Biochemist: The target is a bacterial DUF4298 domain-containing protein, with this sequence: MEQIERIRHMEELLDETEKVVQDLSVAIERYEKIKDKINELVSYYESPLWMEDYRDDEKGKLPKNLKRGVLSEDAVYNLLSELKNIEDKIGII

The starting minibinder is: SAREQEIRILESILESLTDQFYRVVEVRRRMRHEQGSAPPELDDALIELGSQMTSVKERIRELKAAA

This is the structural model for those sequences.
């Protein structure tokens, strides 16, 4: 009985581990597919263009119906900070 | 090689500029959170740092492409 319960418990742990490993594998593949696009976003934020566009938005020069969450004060900064933290945790270069 | 050494120097400069850029971003974000605004000189500093970073990135790209 103790042996059977041990085996059942370890089977559950194997199943849970396999699920997490699969989910991580899929997520890493998605990240690798868009890495160049992420780098393009970073380059925009680090260029003078982001601040220029931000200031033009504040001056009312941009169409009111333009979706521009990328120009919100903290959107890119917070996303990149979160990405950096994830990369550090799992050792992605 | 001289080209590889120049690339390493430029990458070090880019790292320093990037650190400065984000330090200014953080100061600006804190002031806007706490004071409702930040001096426009911080916007100008970000534009200048961003321009310098763009120039260094372009030079690095040129050197790597010439290899």
């Amino acid at each position: 009985m103790e042996q059977i319960e041990r085996i059942r418990h370890m089977e559950e742990l194997l199943d849970e581990t396999e699920k997490v490993v699969q989910d991580l594998s899929v997520a890493i593949e998605r990240y690798e597919k868009i890495k160049d696009k992420i780098n393009e976003l970073v380059s925009y934020y680090e260029s003078p263009l982001w601040m220029e566009d931000y200031r033009d938005d504040e001056k009312g020069k941009l169409p009111k119906n333009l979706k521009r969450g990328v120009l919100s004060e903290d959107a890119v900064y917070n996303l990149l900070s979160e990405l950096k933290n994830i990369e550090d945790k799992i050792g992605i270069i | 090689s001289a080209r590889e050494q120049e690339i390493r120097i430029l990458e070090s400069i880019l790292e320093s500029l990037t650190d400065q850029f984000y330090r200014v971003v953080e100061v600006r974000r804190r002031m806007r959170h706490e004071q409702g605004s930040a001096p426009p000189e911080l916007d100008d500093a970000l534009i200048e740092l961003g321009s310098q970073m763009t120039s260094v990135k372009e030079r690095i790209r040129e050197l790597k492409a010439a290899a």

Structural biologist: All the structures and binding effects here come from computed models of the complex, not from measurements.

Biochemist: Would E26R hurt the binder's grip on the target?

Structural biologist: No, predicted binding holds steady, and the starting design remains our reference. The binder's Glu26 hydrogen-bonds to target Tyr77 and rests against it. Arginine keeps only the packing, which suggests the hydrogen bond matters little.

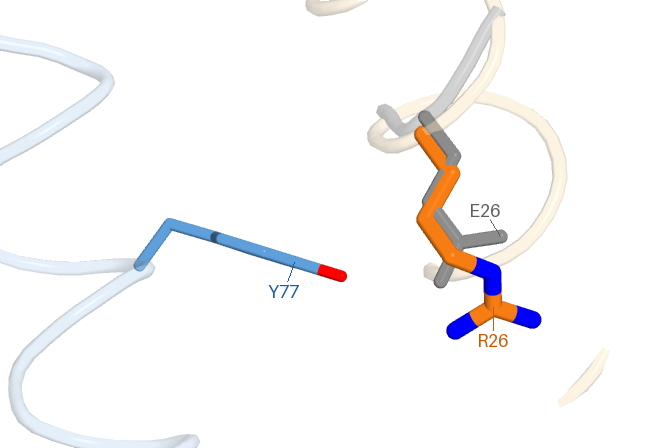
E26R beside target Tyr77, with the old side chain gray, the new one orange and the target residue blue. The close-ups each come from a single predicted structure, whose polar contacts are dashed; a bond that most other predictions lack is treated as absent in the text.

Biochemist: If I drop the mutant with R32H and D43Q from the panel, do I miss a better binder?

Structural biologist: No, drop it; predicted binding falls sharply. In the reference, binder Arg32 hydrogen-bonds to target Tyr54 and forms salt bridges with Glu58 and Glu73, while binder Asp43 touches target Met51. The mutant cannot be placed reliably on the target, and neither mutation can be blamed alone.

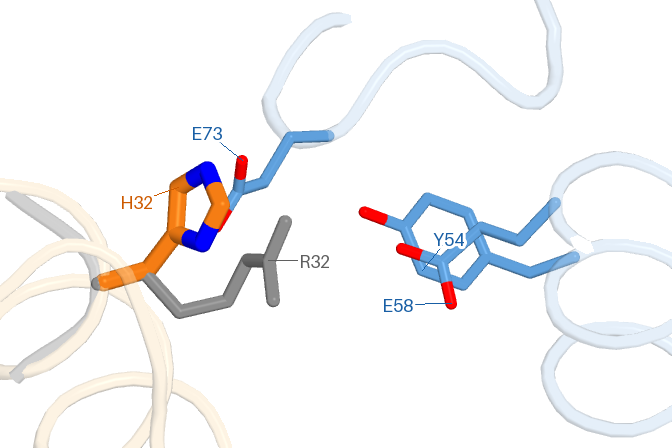
R32H overlaid on the reference pose, with target Tyr54, Glu58 and Glu73.

Biochemist: What's the binding outcome of E26Q?

Structural biologist: No meaningful shift is predicted, so Glu26 stays. Glutamine preserves both the hydrogen bond and the packing with target Tyr77. The binder apparently has no need for a negative charge here.

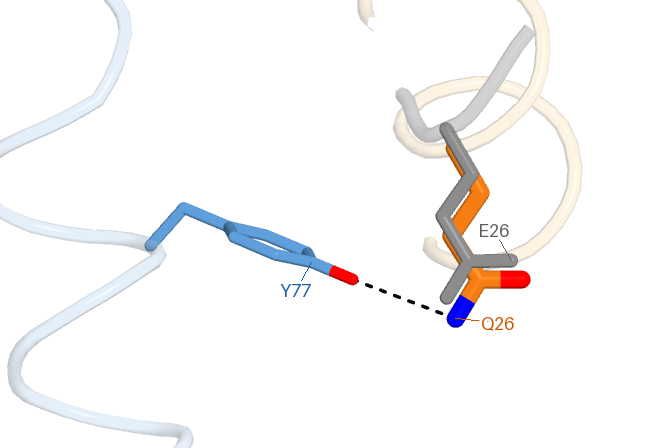
E26Q beside target Tyr77.

Biochemist: How would K57T change the binder's engagement with the target?

Structural biologist: It greatly weakens predicted engagement. Lys57, on the binder's second helix, forms a salt bridge with target Glu46, and with threonine no dependable bound arrangement emerges. A short, neutral side chain presumably cannot replace that charge pair.

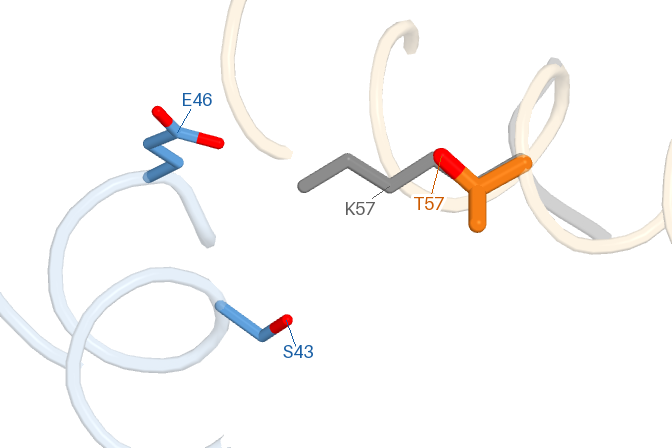
K57T overlaid on the reference pose, with target Ser43 and Glu46.

Biochemist: Would R32M loosen the binder's hold?

Structural biologist: No, it is expected to improve it, and this mutant becomes the reference. Methionine, on the first helix, gives up arginine's polar bonds to target Tyr54, Glu58 and Glu73 but still lies against Glu73. Next door, binder His33 gains a hydrogen bond to target Asp74. Packing plus that new bond may outweigh the lost interactions.

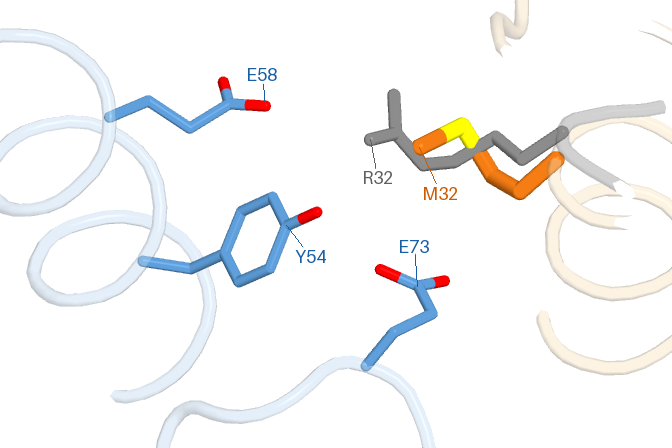
R32M with target Tyr54, Glu58 and Glu73.

Biochemist: Would leaving out R29F mean missing a better binder?

Structural biologist: No, modelled binding declines. Binder Arg29 forms a salt bridge with target Asp74, hydrogen-bonds to Asn78 and leans on Tyr77. Phenylalanine contacts Asp74 and Tyr77 but makes neither polar bond, and binder Glu26 stops packing against Tyr77. A nonpolar ring is probably a poor partner for the aspartate.

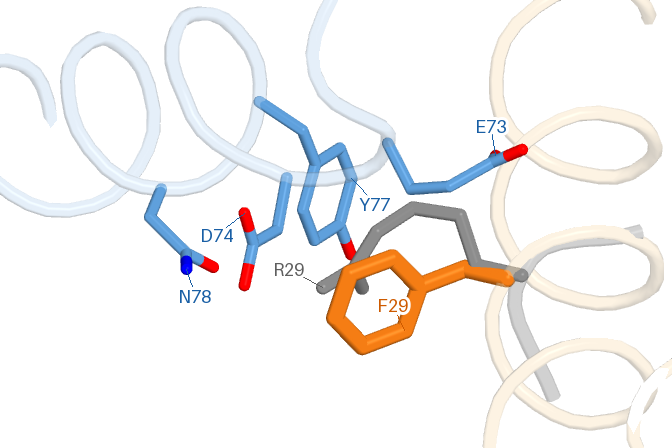
R29F with target Glu73, Asp74, Tyr77 and Asn78.

Biochemist: What does K57D do to binding?

Structural biologist: The prediction is a large reduction, with no trustworthy placement of the binder. Aspartate puts a negative charge where lysine pairs with target Glu46. Together with the threonine result, that points to a need for the salt bridge.

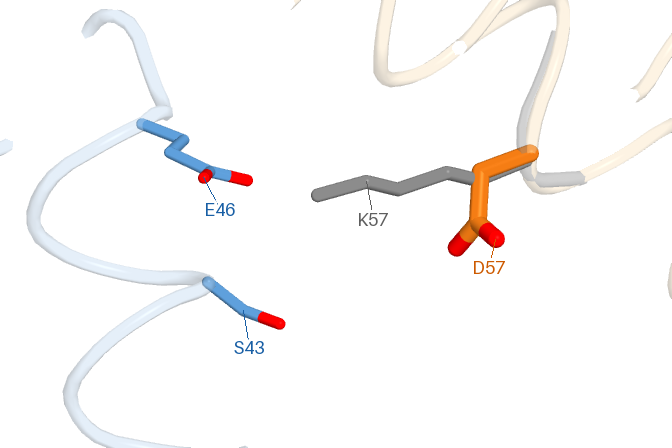
K57D overlaid on the reference pose, with target Ser43 and Glu46.

Biochemist: How would D44N affect engagement?

Structural biologist: It leaves computed engagement about the same, so the reference keeps Asp44. That second-helix residue forms a salt bridge with target Arg55, whereas asparagine makes no persistent contact. This bridge seems dispensable in the current design.

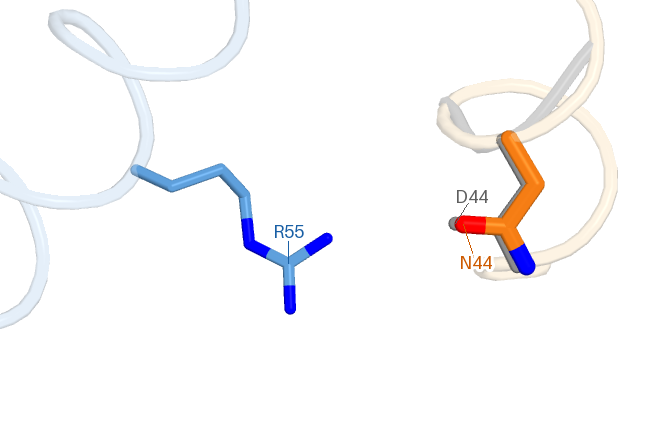
D44N beside target Arg55.

Biochemist: Would P40E and D43Y together hurt the grip?

Structural biologist: No, they improve predicted binding, and both join the reference. On the second helix, Pro40 only grazes target Arg55, while Glu40 forms a salt bridge with it. Binder Asp43 touches target Met51 and, in this background, also pairs with Arg55. Tyrosine instead lies against Met51, Tyr54 and Arg55 and hydrogen-bonds to Glu58.

Elsewhere, binder Arg28 gains packing and a hydrogen bond with target Tyr54, binder Ile47 reaches target Glu52, and binder Arg29 loses its bond to target Asn78. Glutamate may take over the charge pairing while the ring covers more surface, but their contributions cannot be separated.

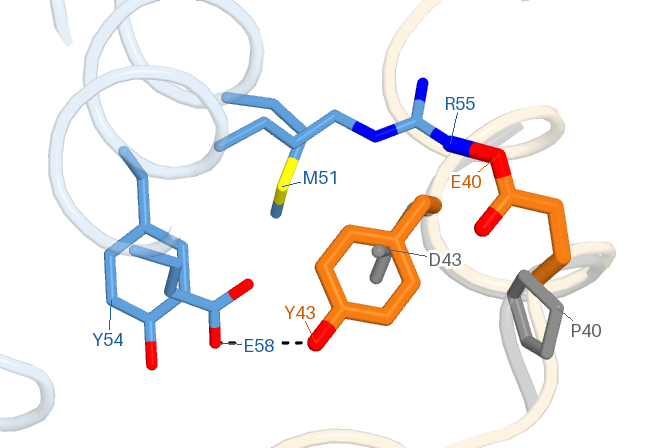
P40E and D43Y with target Met51, Tyr54, Arg55 and Glu58.

Biochemist: Suppose I skip I47P. Do I pass over a better binder?

Structural biologist: No, it is predicted to bind far worse. Binder Ile47 nestles against target Pro48, Met51, Glu52 and Arg55, while proline reaches only Pro48 and Met51. Binder Arg28 also loses its contacts with target Met51 and Tyr54. Besides offering less surface, proline may distort the second helix.

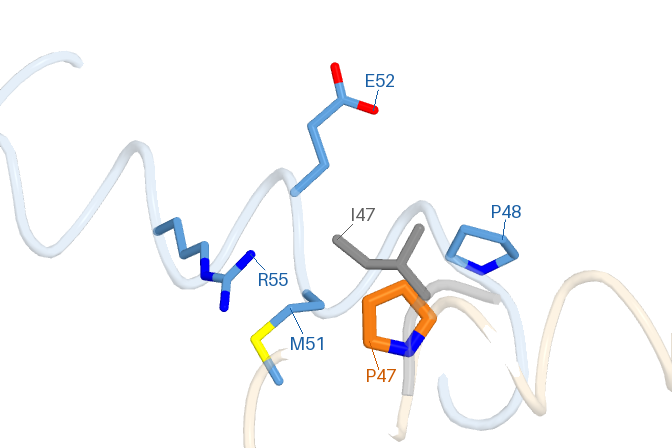
I47P with target Pro48, Met51, Glu52 and Arg55.

Biochemist: What's the outcome for D44W?

Structural biologist: A large reduction in predicted binding, with no convincing docked arrangement. Tryptophan removes the salt bridge to target Arg55, but so does asparagine, harmlessly, in the earlier background. Its bulk or hydrophobicity is therefore the likelier problem.

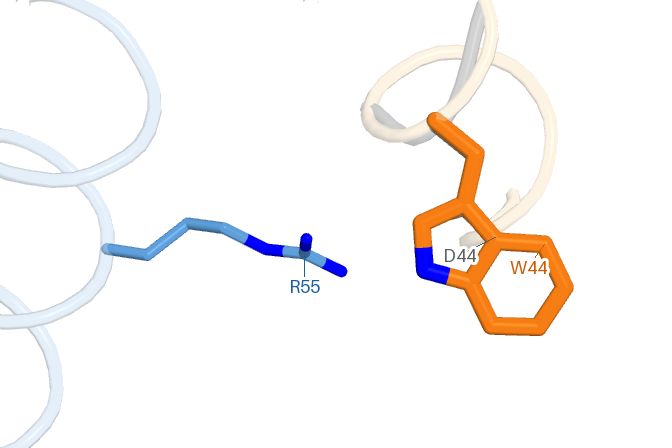
D44W overlaid on the reference pose, with target Arg55.

Biochemist: How would E40K change engagement?

Structural biologist: It severely weakens modelled engagement, and the binder's position becomes uncertain. Binder Glu40 pairs with target Arg55, so lysine plausibly turns an attraction into a repulsion.

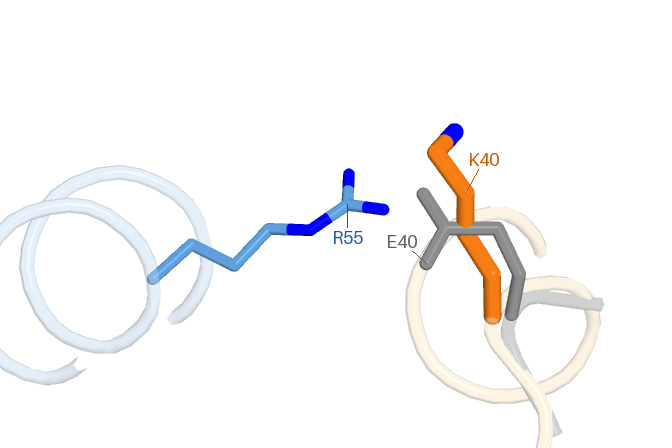
E40K overlaid on the reference pose, with target Arg55.

Biochemist: Would I47N cost the binder any grip?

Structural biologist: Yes, predicted binding is much weaker. Asparagine only brushes target Pro48 and Met51, where isoleucine packs against those as well as Glu52 and Arg55. Binder Tyr43 also loses its packing with target Tyr54 and its bond to Glu58, and binder Asp44 loses its bridge to target Arg55. As with proline, poorer hydrophobic packing seems to unsettle the neighbours.

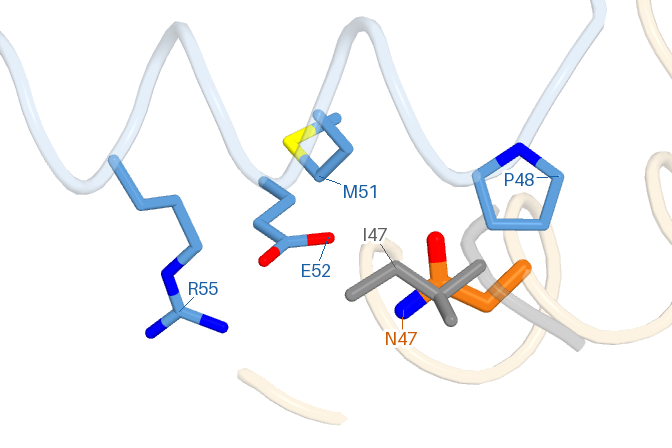
I47N with target Pro48, Met51, Glu52 and Arg55.

Biochemist: Would dropping the mutant with H33K and Y43D mean missing a better binder?

Structural biologist: No, binding is expected to decline. Lys33 finds no lasting contact to replace histidine's hydrogen bond to target Asp74. Asp43 still touches target Met51 and Arg55 but lacks tyrosine's contacts with Tyr54 and Glu58. Binder Arg28 and Ile47 lose target Tyr54 and Glu52, respectively, although binder Arg29 regains its bond to target Asn78. Either mutation, or both, could be responsible.

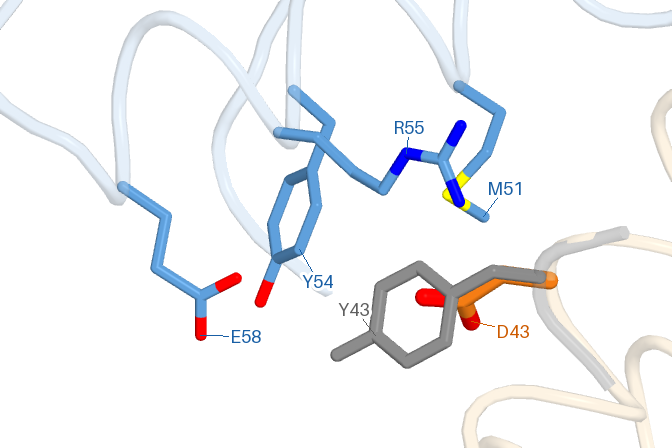
Y43D with target Met51, Tyr54, Arg55 and Glu58.

Biochemist: What happens to binding with F21V?

Structural biologist: A steep drop is predicted, and the model cannot dock the binder with confidence. Phe21, on the first helix, sits against target Tyr45 and Glu46. Valine is also hydrophobic, but probably too small to cover that surface.

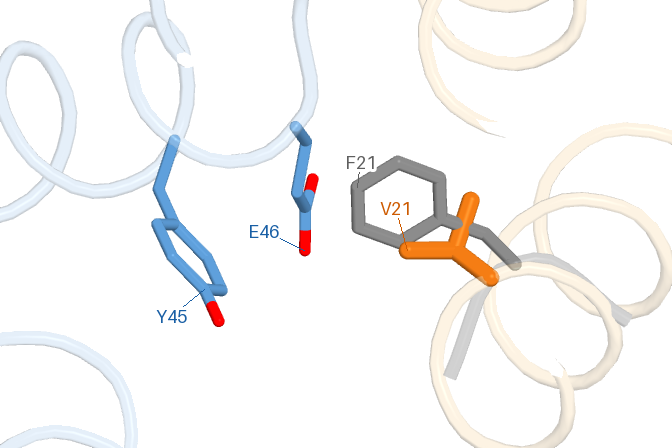
F21V overlaid on the reference pose, with target Tyr45 and Glu46.

Biochemist: How would L46V alter engagement?

Structural biologist: It strengthens predicted engagement, making this the new reference. Leucine and valine at this second-helix position both touch target Met51, and binder Arg28 loses its hydrogen bond to target Tyr54. The contacts don't explain the gain.

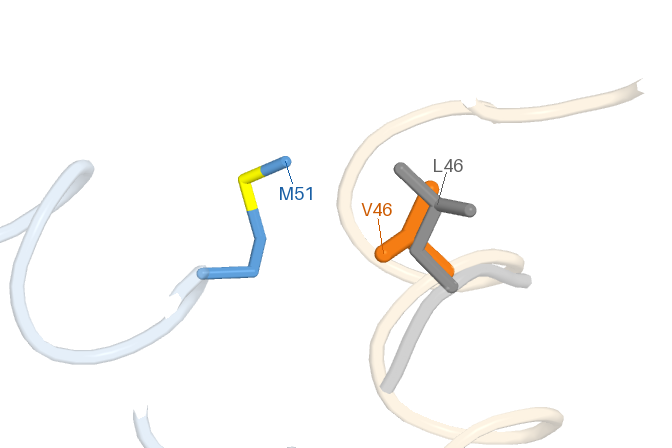
L46V beside target Met51.

Biochemist: Would R29E with Y43D hurt the binder's hold?

Structural biologist: Yes, computed binding is far weaker, so neither is kept. Glu29 still touches target Tyr77, but loses arginine's bridge to Asp74 and brings a negative charge near Glu73. Asp43 retains target Met51 and Arg55 while losing Tyr54 and Glu58. Binder Glu26 and His33 also lose their hydrogen bonds, and binder Arg28 comes away from target Tyr54. Repulsion and lost packing may both contribute.

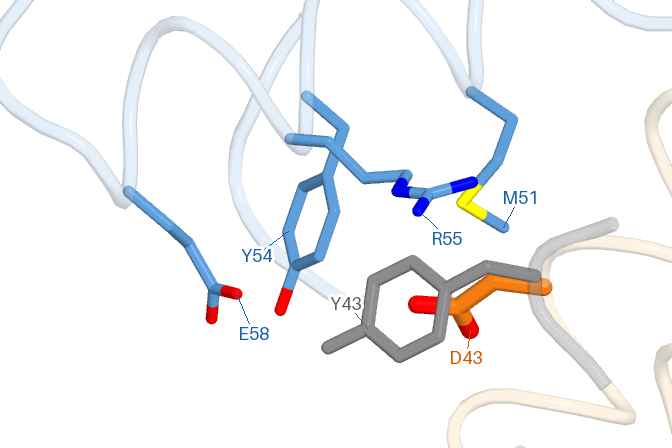
Y43D with target Met51, Tyr54, Arg55 and Glu58.

Biochemist: Which design comes out best overall?

Structural biologist: The one carrying R32M, P40E, D43Y and L46V. It is predicted to bind far better than the start, with a confidently modelled interface. Its sequence is: SAREQEIRILESILESLTDQFYRVVEVRRRMMHEQGSAPEELYDAVIELGSQMTSVKERIRELKAAA

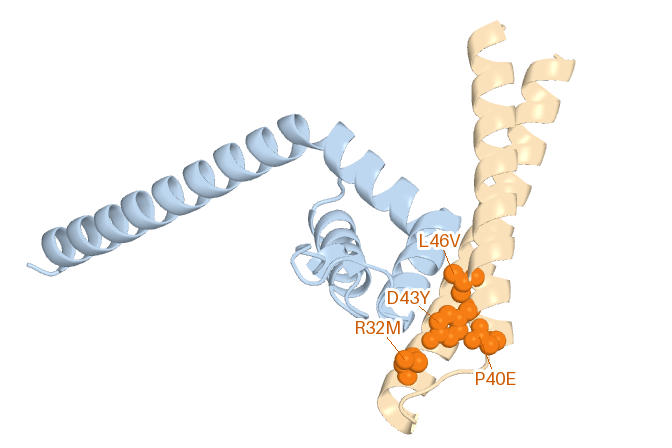
The final complex, with the target pale blue, the binder pale orange and the side chains that differ from the start as orange spheres.

Biochemist: So what does this target want from a binder?

Structural biologist: The predictions favor hydrophobic packing flanked by complementary charges. For packing, they favor a large ring at binder position 21 against target Tyr45 and Glu46, and a hydrophobic side chain like isoleucine at 47 against target Pro48 and Met51. For charge, they favor binder Lys57 opposite target Glu46, Arg29 opposite Asp74, and Glu40 opposite Arg55.

They also prefer methionine to arginine at binder position 32, and valine to leucine at 46. Tyrosine at 43 looks useful across the target's Met51, Tyr54, Arg55 and Glu58, though it is never changed alone. Binder position 26 tolerates glutamine or arginine, and 44 tolerates asparagine, at least in the backgrounds tried.

The predictions argue against reversing the charge at 29, 40 or 57, neutralizing 29 or 57, shrinking 21, placing tryptophan at 44, or putting proline or a polar side chain like asparagine at 47.